# A minibinder for an Opitutae metallopeptidase family protein

Target, a metallopeptidase family protein from Opitutae: MLALADEVVESTCAKLPEEVRDKAKDLVVLLEPRPSGDLVQEGLEPDLLGLFSGDAYPDGPSDAPLPPQVHLFLENLWDFCGGDEKRFCDETRITYLHELGHYLGLDEDDLLLRDLA

Starting minibinder: SEEGETEEERKAREAEEFLKDAKERVDEFKKLKEENPGDSNAETAKKVLKEFRKENGGKRLSEFQWIFILVMLVVPSPDELEEALNELYEQILQ

All structures and binding effects described here are computed predictions, not measurements.

## Helix 3 and its surroundings

The starting design serves as the template, meaning the best design so far. The first variant makes the substitutions K46Y, E63Y, V74H and L88V in the binder. K46 and E63 form salt bridges, K46 with target D109 and E63 with target K15 and R93. V74 rests against target E19, K23 and L104, and L88 against target P17.

Against the template, this variant is predicted to lose heavily on affinity. It has no reliable bound structure, so losing the charge pairs is only one possible cause.

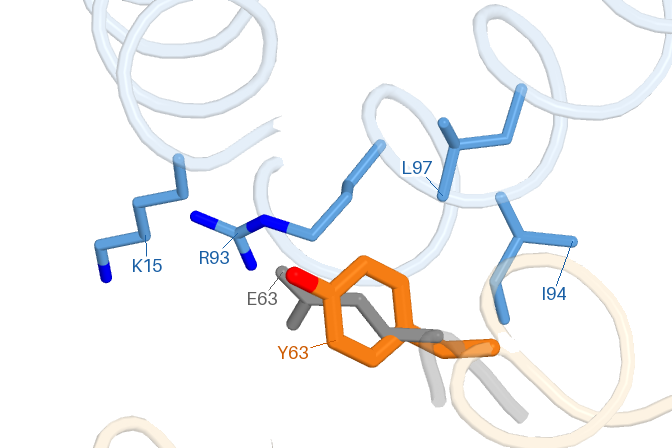
E63Y near target K15, R93, I94 and L97, with the old side chain gray, the new one orange and target residues blue. Dashes in these pictures mark polar contacts in a single prediction; only those that persist from model to model count as bonds in the text.

The next variant carries A42K, E63R, L70V and V74L. A42 grazes target G105, L70 sits among target V20, L97, L100 and L104, and E63 and V74 start as above.

Under these substitutions, predicted binding is much worse, again without a dependable pose. Arginine would face the positive target K15 and R93, and valine might underfill the hydrophobic patch.

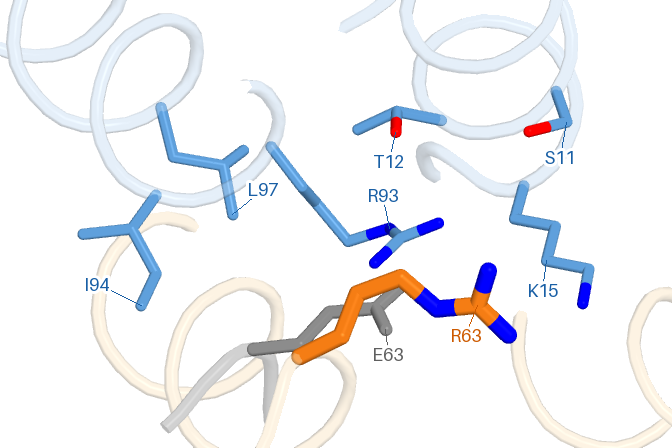
E63R near target K15, R93, I94 and L97.

P78L and D79E change helix 4 residues that make no lasting target contact.

This variant's modelled grip is about as tight as before, and the template stays. Neither new side chain engages the target. Binder R60 loses its hydrogen bond to target T95, which suggests that this bond is dispensable.

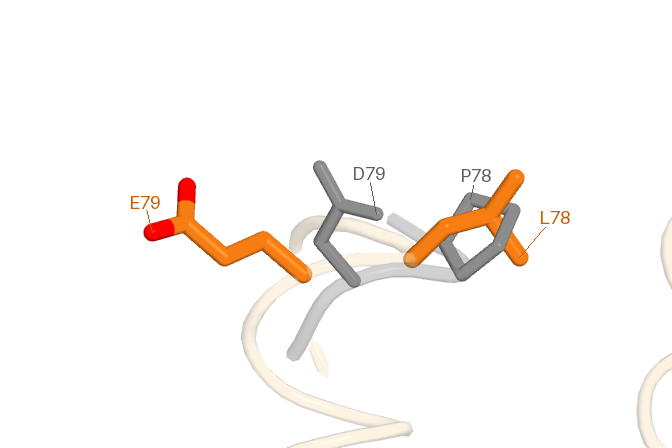
P78L and D79E, with the old binder laid onto the new pose and no target residue close enough to draw.

L49I alters a residue lying against target L106. It comes with E63W, at the glutamate that pairs with target K15 and R93 and touches L97.

The predicted effect is unfavorable for binding. I49 keeps its contact, and W63 lies against target K15, R93 and L97 but cannot form salt bridges. Bulk seems a poor replacement for charge here.

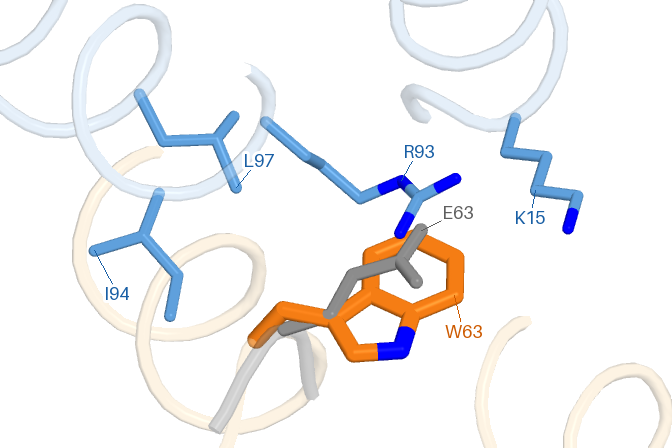
E63W beside target K15, R93, I94 and L97.

L49K, E63Q, L70I and V74I together change the contact with target L106, the charge pair with target R93, and the helix 3 residues that share target L104.

Computed binding is weaker than the template's. K49 gains salt bridges to target E108 and D115, and I74 adds target V20. However, Q63 only touches target I94, and I70 no longer reaches target L104. The losses along helix 3 may outweigh the gains.

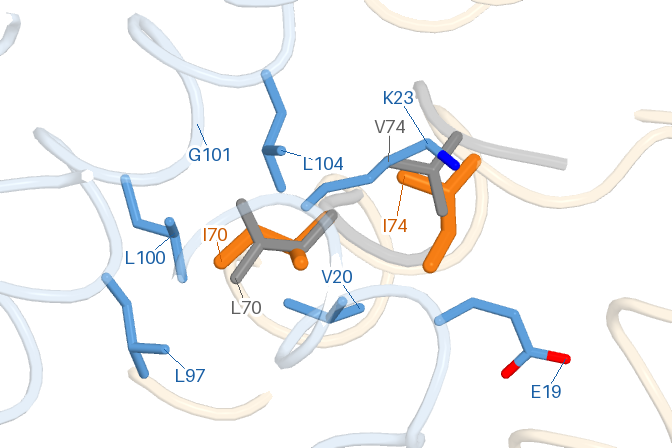
L70I and V74I among target E19, V20, K23, L97, L100 and L104.

## Helix 4 and the helix 3 contact face

The following variant combines R53K, L61Y, A84E and E87L. R53 skims target D115 and L116, and L61 skims target I94. A84 and E87 both rest on target P17, and E87 also hydrogen-bonds to the backbone of target E18.

The variant is predicted to lose to the template on affinity. K53 and Y61 make only marginal contacts, E84 stays on target P17, and L87 disengages. Leucine cannot supply the backbone hydrogen bond, which is one plausible cost.

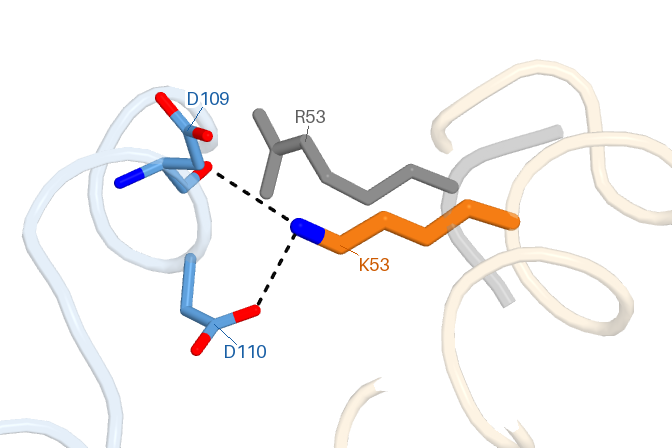
R53K near target D109 and D110, with the old binder laid onto the new pose.

L73N replaces a leucine touching target G101, L104 and L106, while E87D shortens the side chain that reaches the target E18 backbone.

Under this pair, modelled binding is worse. N73 keeps target L106 and hydrogen-bonds to the backbone of target L104, but D87 has no stable contact. Aspartate retains the charge yet may lack the reach.

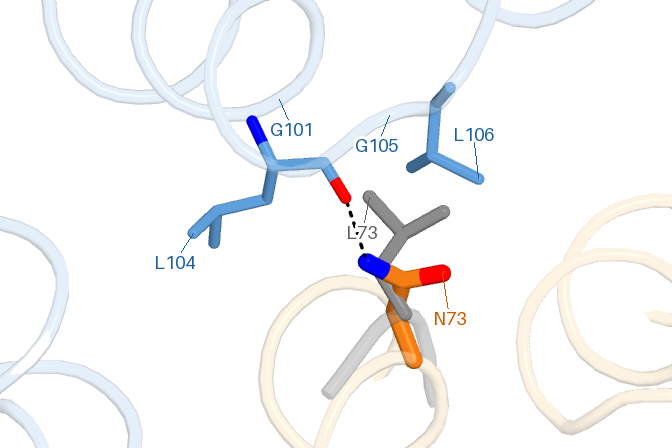
L73N beside target G101, L104, G105 and L106.

L73S shrinks the same leucine, and A84R enlarges the alanine on target P17.

The predicted grip is roughly unchanged, so neither substitution is kept. S73 only brushes target L104, while R84 keeps target P17 and forms a salt bridge with target E19. Either the new charge pair offsets the lost packing, or position 73 contributes little.

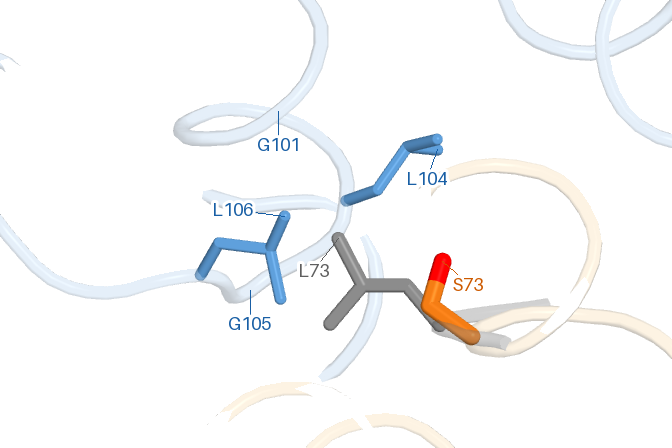
L73S beside target G101, L104, G105 and L106.

A45P, L61G and V75T change residues that lightly touch target L106, I94 and E19, respectively. They accompany L70A in the hydrophobic patch.

The computed effect on binding is strongly unfavorable. A70 retains only target V20, P45 and T75 make no lasting contact, and G61 remains marginal. A gap at position 70 is a likely cause, though proline may also disturb helix 2.

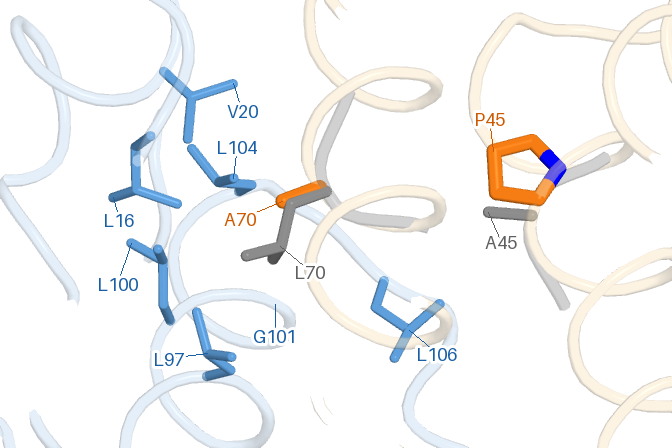
L70A and A45P, with target V20, L97, L100, L104 and L106 among the residues drawn.

Next come K46Y, E63D, I67L and V74P. K46 pairs with target D109 and E63 with target K15 and R93, while I67 touches target L97 and V74 touches target E19, K23 and L104.

Predicted binding is far weaker than the template's, and no trustworthy pose emerges. Proline could distort the end of helix 3, and aspartate could fall short of its partners, but these effects cannot be separated.

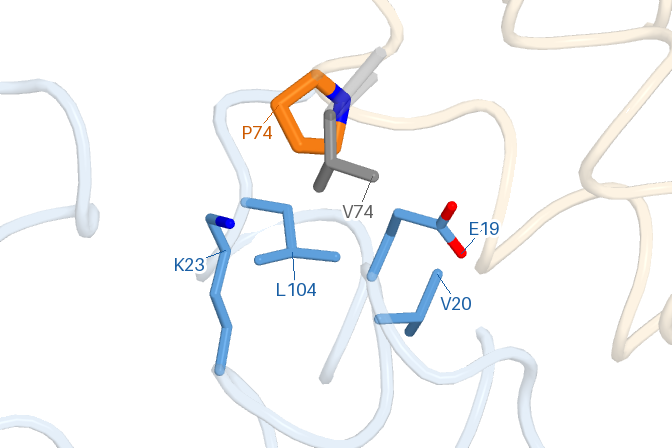
V74P near target E19, V20, K23 and L104, with the variant laid onto the earlier design's pose.

Another variant carries R53M, W66S, V71L and A84Y. R53 has only glancing contacts, W66 spans target L97, H98 and L106, and V71 and A84 lie on target P17.

Against the template, it loses on predicted affinity. M53 gains target L112, L71 adds target V20 and Y84 adds target E19, but S66 holds only target L97. These additions probably fail to replace the broad surface of the tryptophan ring.

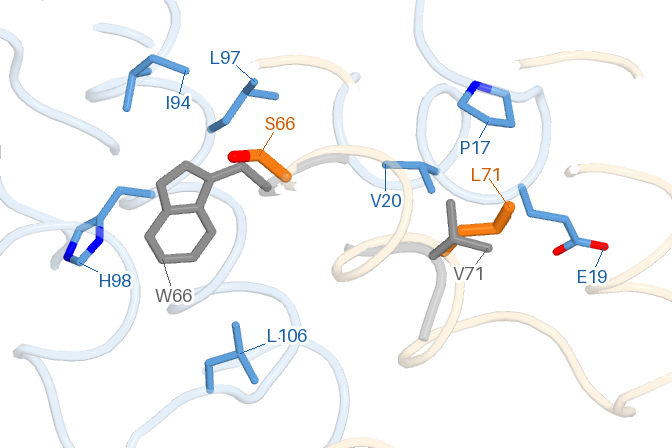
W66S and V71L with target P17, E19, V20, I94, L97, H98 and L106.

L61Y, at the loop residue grazing target I94, is now paired with E87V, at the glutamate on target P17 and E18.

With these substitutions, binding is expected to be worse. Y61 finds target L113, but V87 lets go of the target. Leucine, aspartate and valine all lose the contacts at position 87, which points toward glutamate's length and polar tip, although none is tested alone.

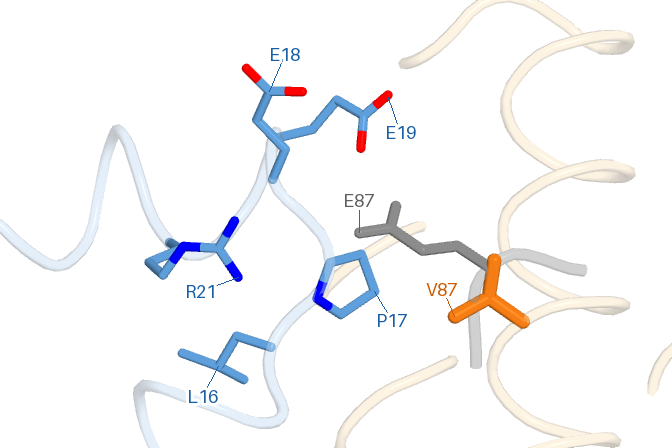
E87V near target L16, P17, E18, E19 and R21.

## The loop before helix 3 and the hydrophobic patch

R60E reverses the charge of a residue that forms a salt bridge with target E91 and a hydrogen bond with target T95. L70W enlarges the leucine in the hydrophobic patch.

The modelled grip is much looser than before. E60 disengages. W70 extends to target G101, L106 and L111 and hydrogen-bonds to the backbone of target L97, but the binder shifts and its W66 loses target L97 and H98. The larger ring may gain its contacts by displacing its neighbor.

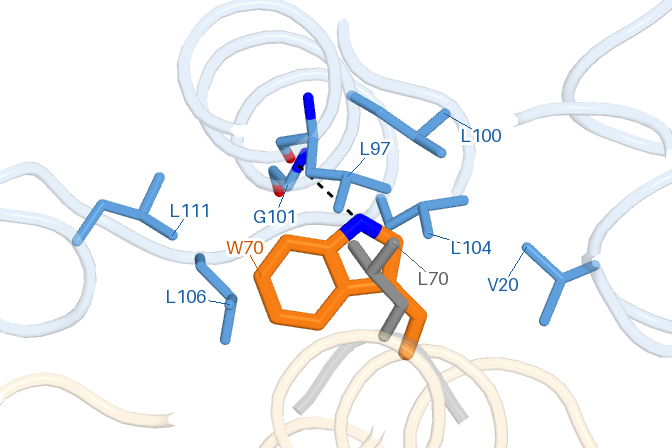
L70W among target V20, L97, L100, G101, L104, L106 and L111.

R60E appears again, with E14K, V74T and Q91A. E14 has no regular target contact, V74 lies against target E19, K23 and L104, and binder Q91 just reaches target K15.

The predicted effect is unfavorable. K14, E60 and A91 make no stable contacts, while T74 keeps valine's partners and adds target V20. Possible costs are an acid where the template pairs with target E91, and a hydroxyl beside hydrophobic residues.

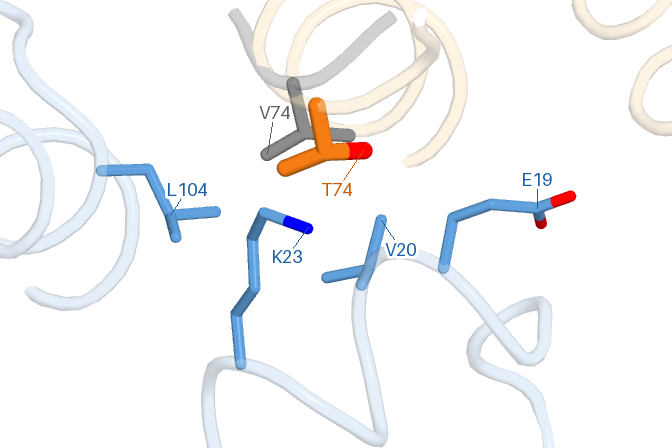
V74T beside target E19, V20, K23 and L104.

R60P and E63K replace the residues that pair with target E91 and with target K15 and R93, respectively.

This variant's computed binding is weaker than the template's. P60 makes no lasting contact, and K63 brings a positive charge close to target R93. Repulsion probably contributes, consistent with the other variants that give up E63.

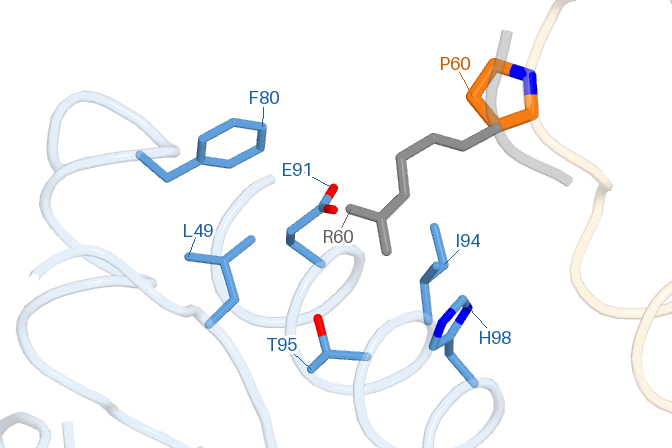
R60P near target E91, I94, T95 and H98.

R60Q, W66H, L70T and L88F alter the partner of target E91, the tryptophan across target L97 and H98, the leucine in the patch and the leucine on target P17.

The variant is predicted to fall far behind the template on affinity, and its placement is too uncertain to assign contacts. Making both 66 and 70 smaller and more polar plausibly strips away much of the hydrophobic surface.

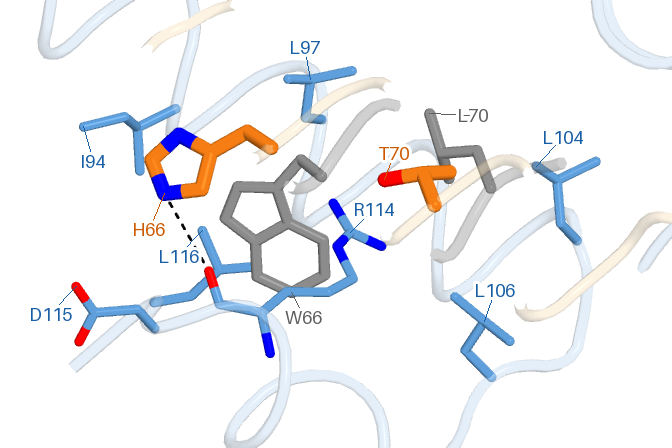
W66H and L70T, with target I94, L97, L104 and L106 among the residues drawn.

## The surface facing target E19

V26I and E28N in helix 1 are combined with V75A and E80K. Of the original residues, only V75 touches the target, lightly, at E19.

Under these substitutions, predicted binding is better, and the variant becomes the template. A75 and K80 both settle against target E19, K80 with a salt bridge, while I26 and N28 stay off the interface. The binder shifts, so that W66 gains target L111, I67 gains target L16 and V71 gains target V20, while R60 leaves target E91 and T95. The new charge pair and the added packing may both help.

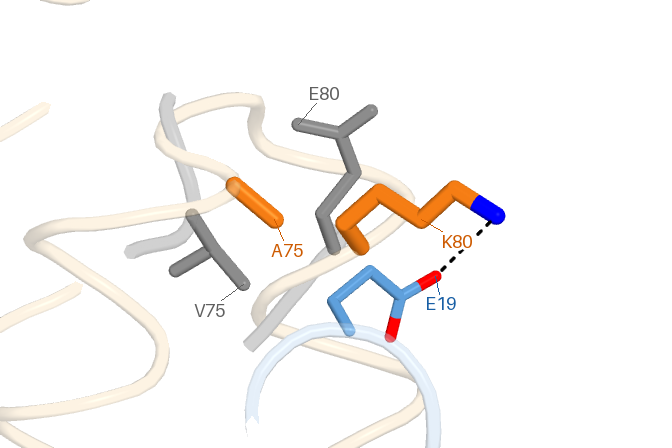
V75A and E80K beside target E19.

On this template, A22L changes a helix 1 residue with no regular target contact, and K80E reverts the partner of target E19.

The modelled grip is looser than before, and the template stays. Neither L22 nor E80 engages the target. The pose moves, with A75 losing target E19 and W66 losing target L111. This supports a role for K80, although A22L could also affect the fold.

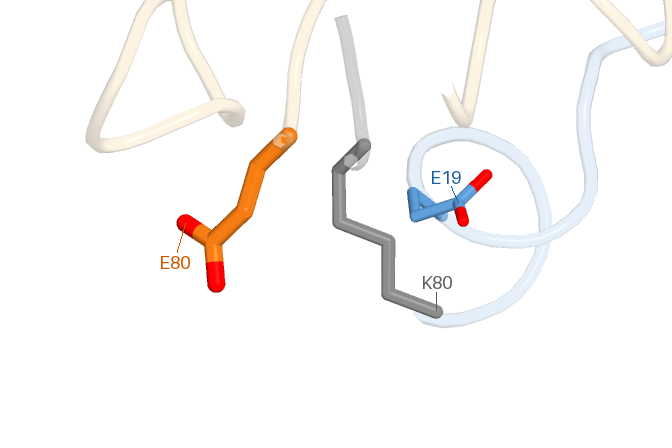
K80E beside target E19.

R60M replaces an arginine that now lies against target R114, and E83A removes a negative charge close to target E19.

The computed effect is favorable for binding, and both substitutions are kept. M60 preserves the packing on target R114, and A83 makes no lasting contact. Each plausibly relieves repulsion between like charges, though their shares are unknown. Unlike the earlier replacements of R60, this one starts from a pose that already lacks the salt bridge to target E91.

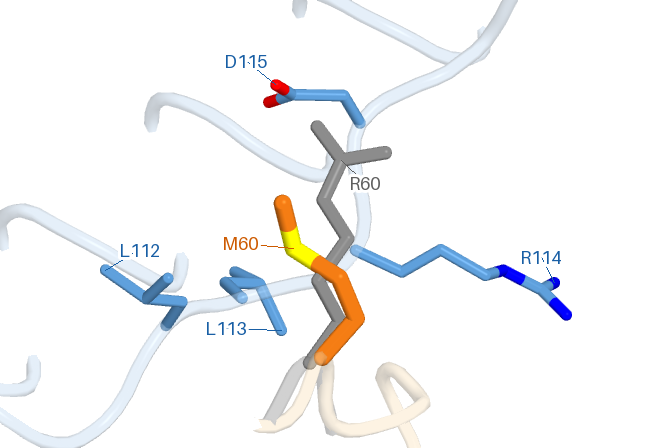
R60M near target L112, L113, R114 and D115.

## The whole interface

The best design carries V26I, E28N, R60M, V75A, E80K and E83A. It is predicted to bind far better than the start, with a confidently modelled interface.

Final minibinder: SEEGETEEERKAREAEEFLKDAKERIDNFKKLKEENPGDSNAETAKKVLKEFRKENGGKMLSEFQWIFILVMLVAPSPDKLEAALNELYEQILQ

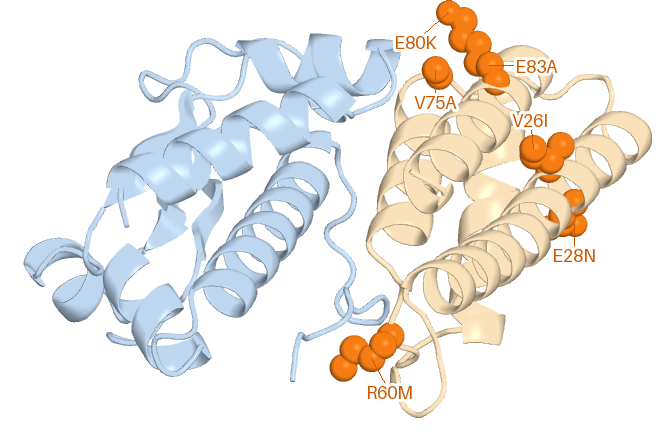
The final complex, with the target pale blue, the binder pale orange and side chains that differ from the start as orange spheres.

The predictions favor a hydrophobic helix 3 face, with tryptophan at 66 across target L97, H98, L106, L111 and L113, leucine at 70 against target V20, L100 and L104, and valine at 74 beside them. Binder I67, V71 and L88 cover target P17. Every variant altering 66, 70 or 74 fares worse, always alongside other substitutions, whereas position 73 appears more tolerant.

At the edges, the predictions favor glutamate at 63 for target R93, glutamate at 87 by target P17, lysine at 80 for target E19, and small neutral residues at 75 and 83. In the final pose, uncharged M60 suits target R114, binder R53 pairs with target E108 and D110, and the backbones of binder G58 and L61 hydrogen-bond to the target loop from D110 to R114.

The changes to avoid, by these predictions, are small or polar residues at 66 and 70, an oversized ring at 70, positive charge facing target R93, and additional acids crowding target E19.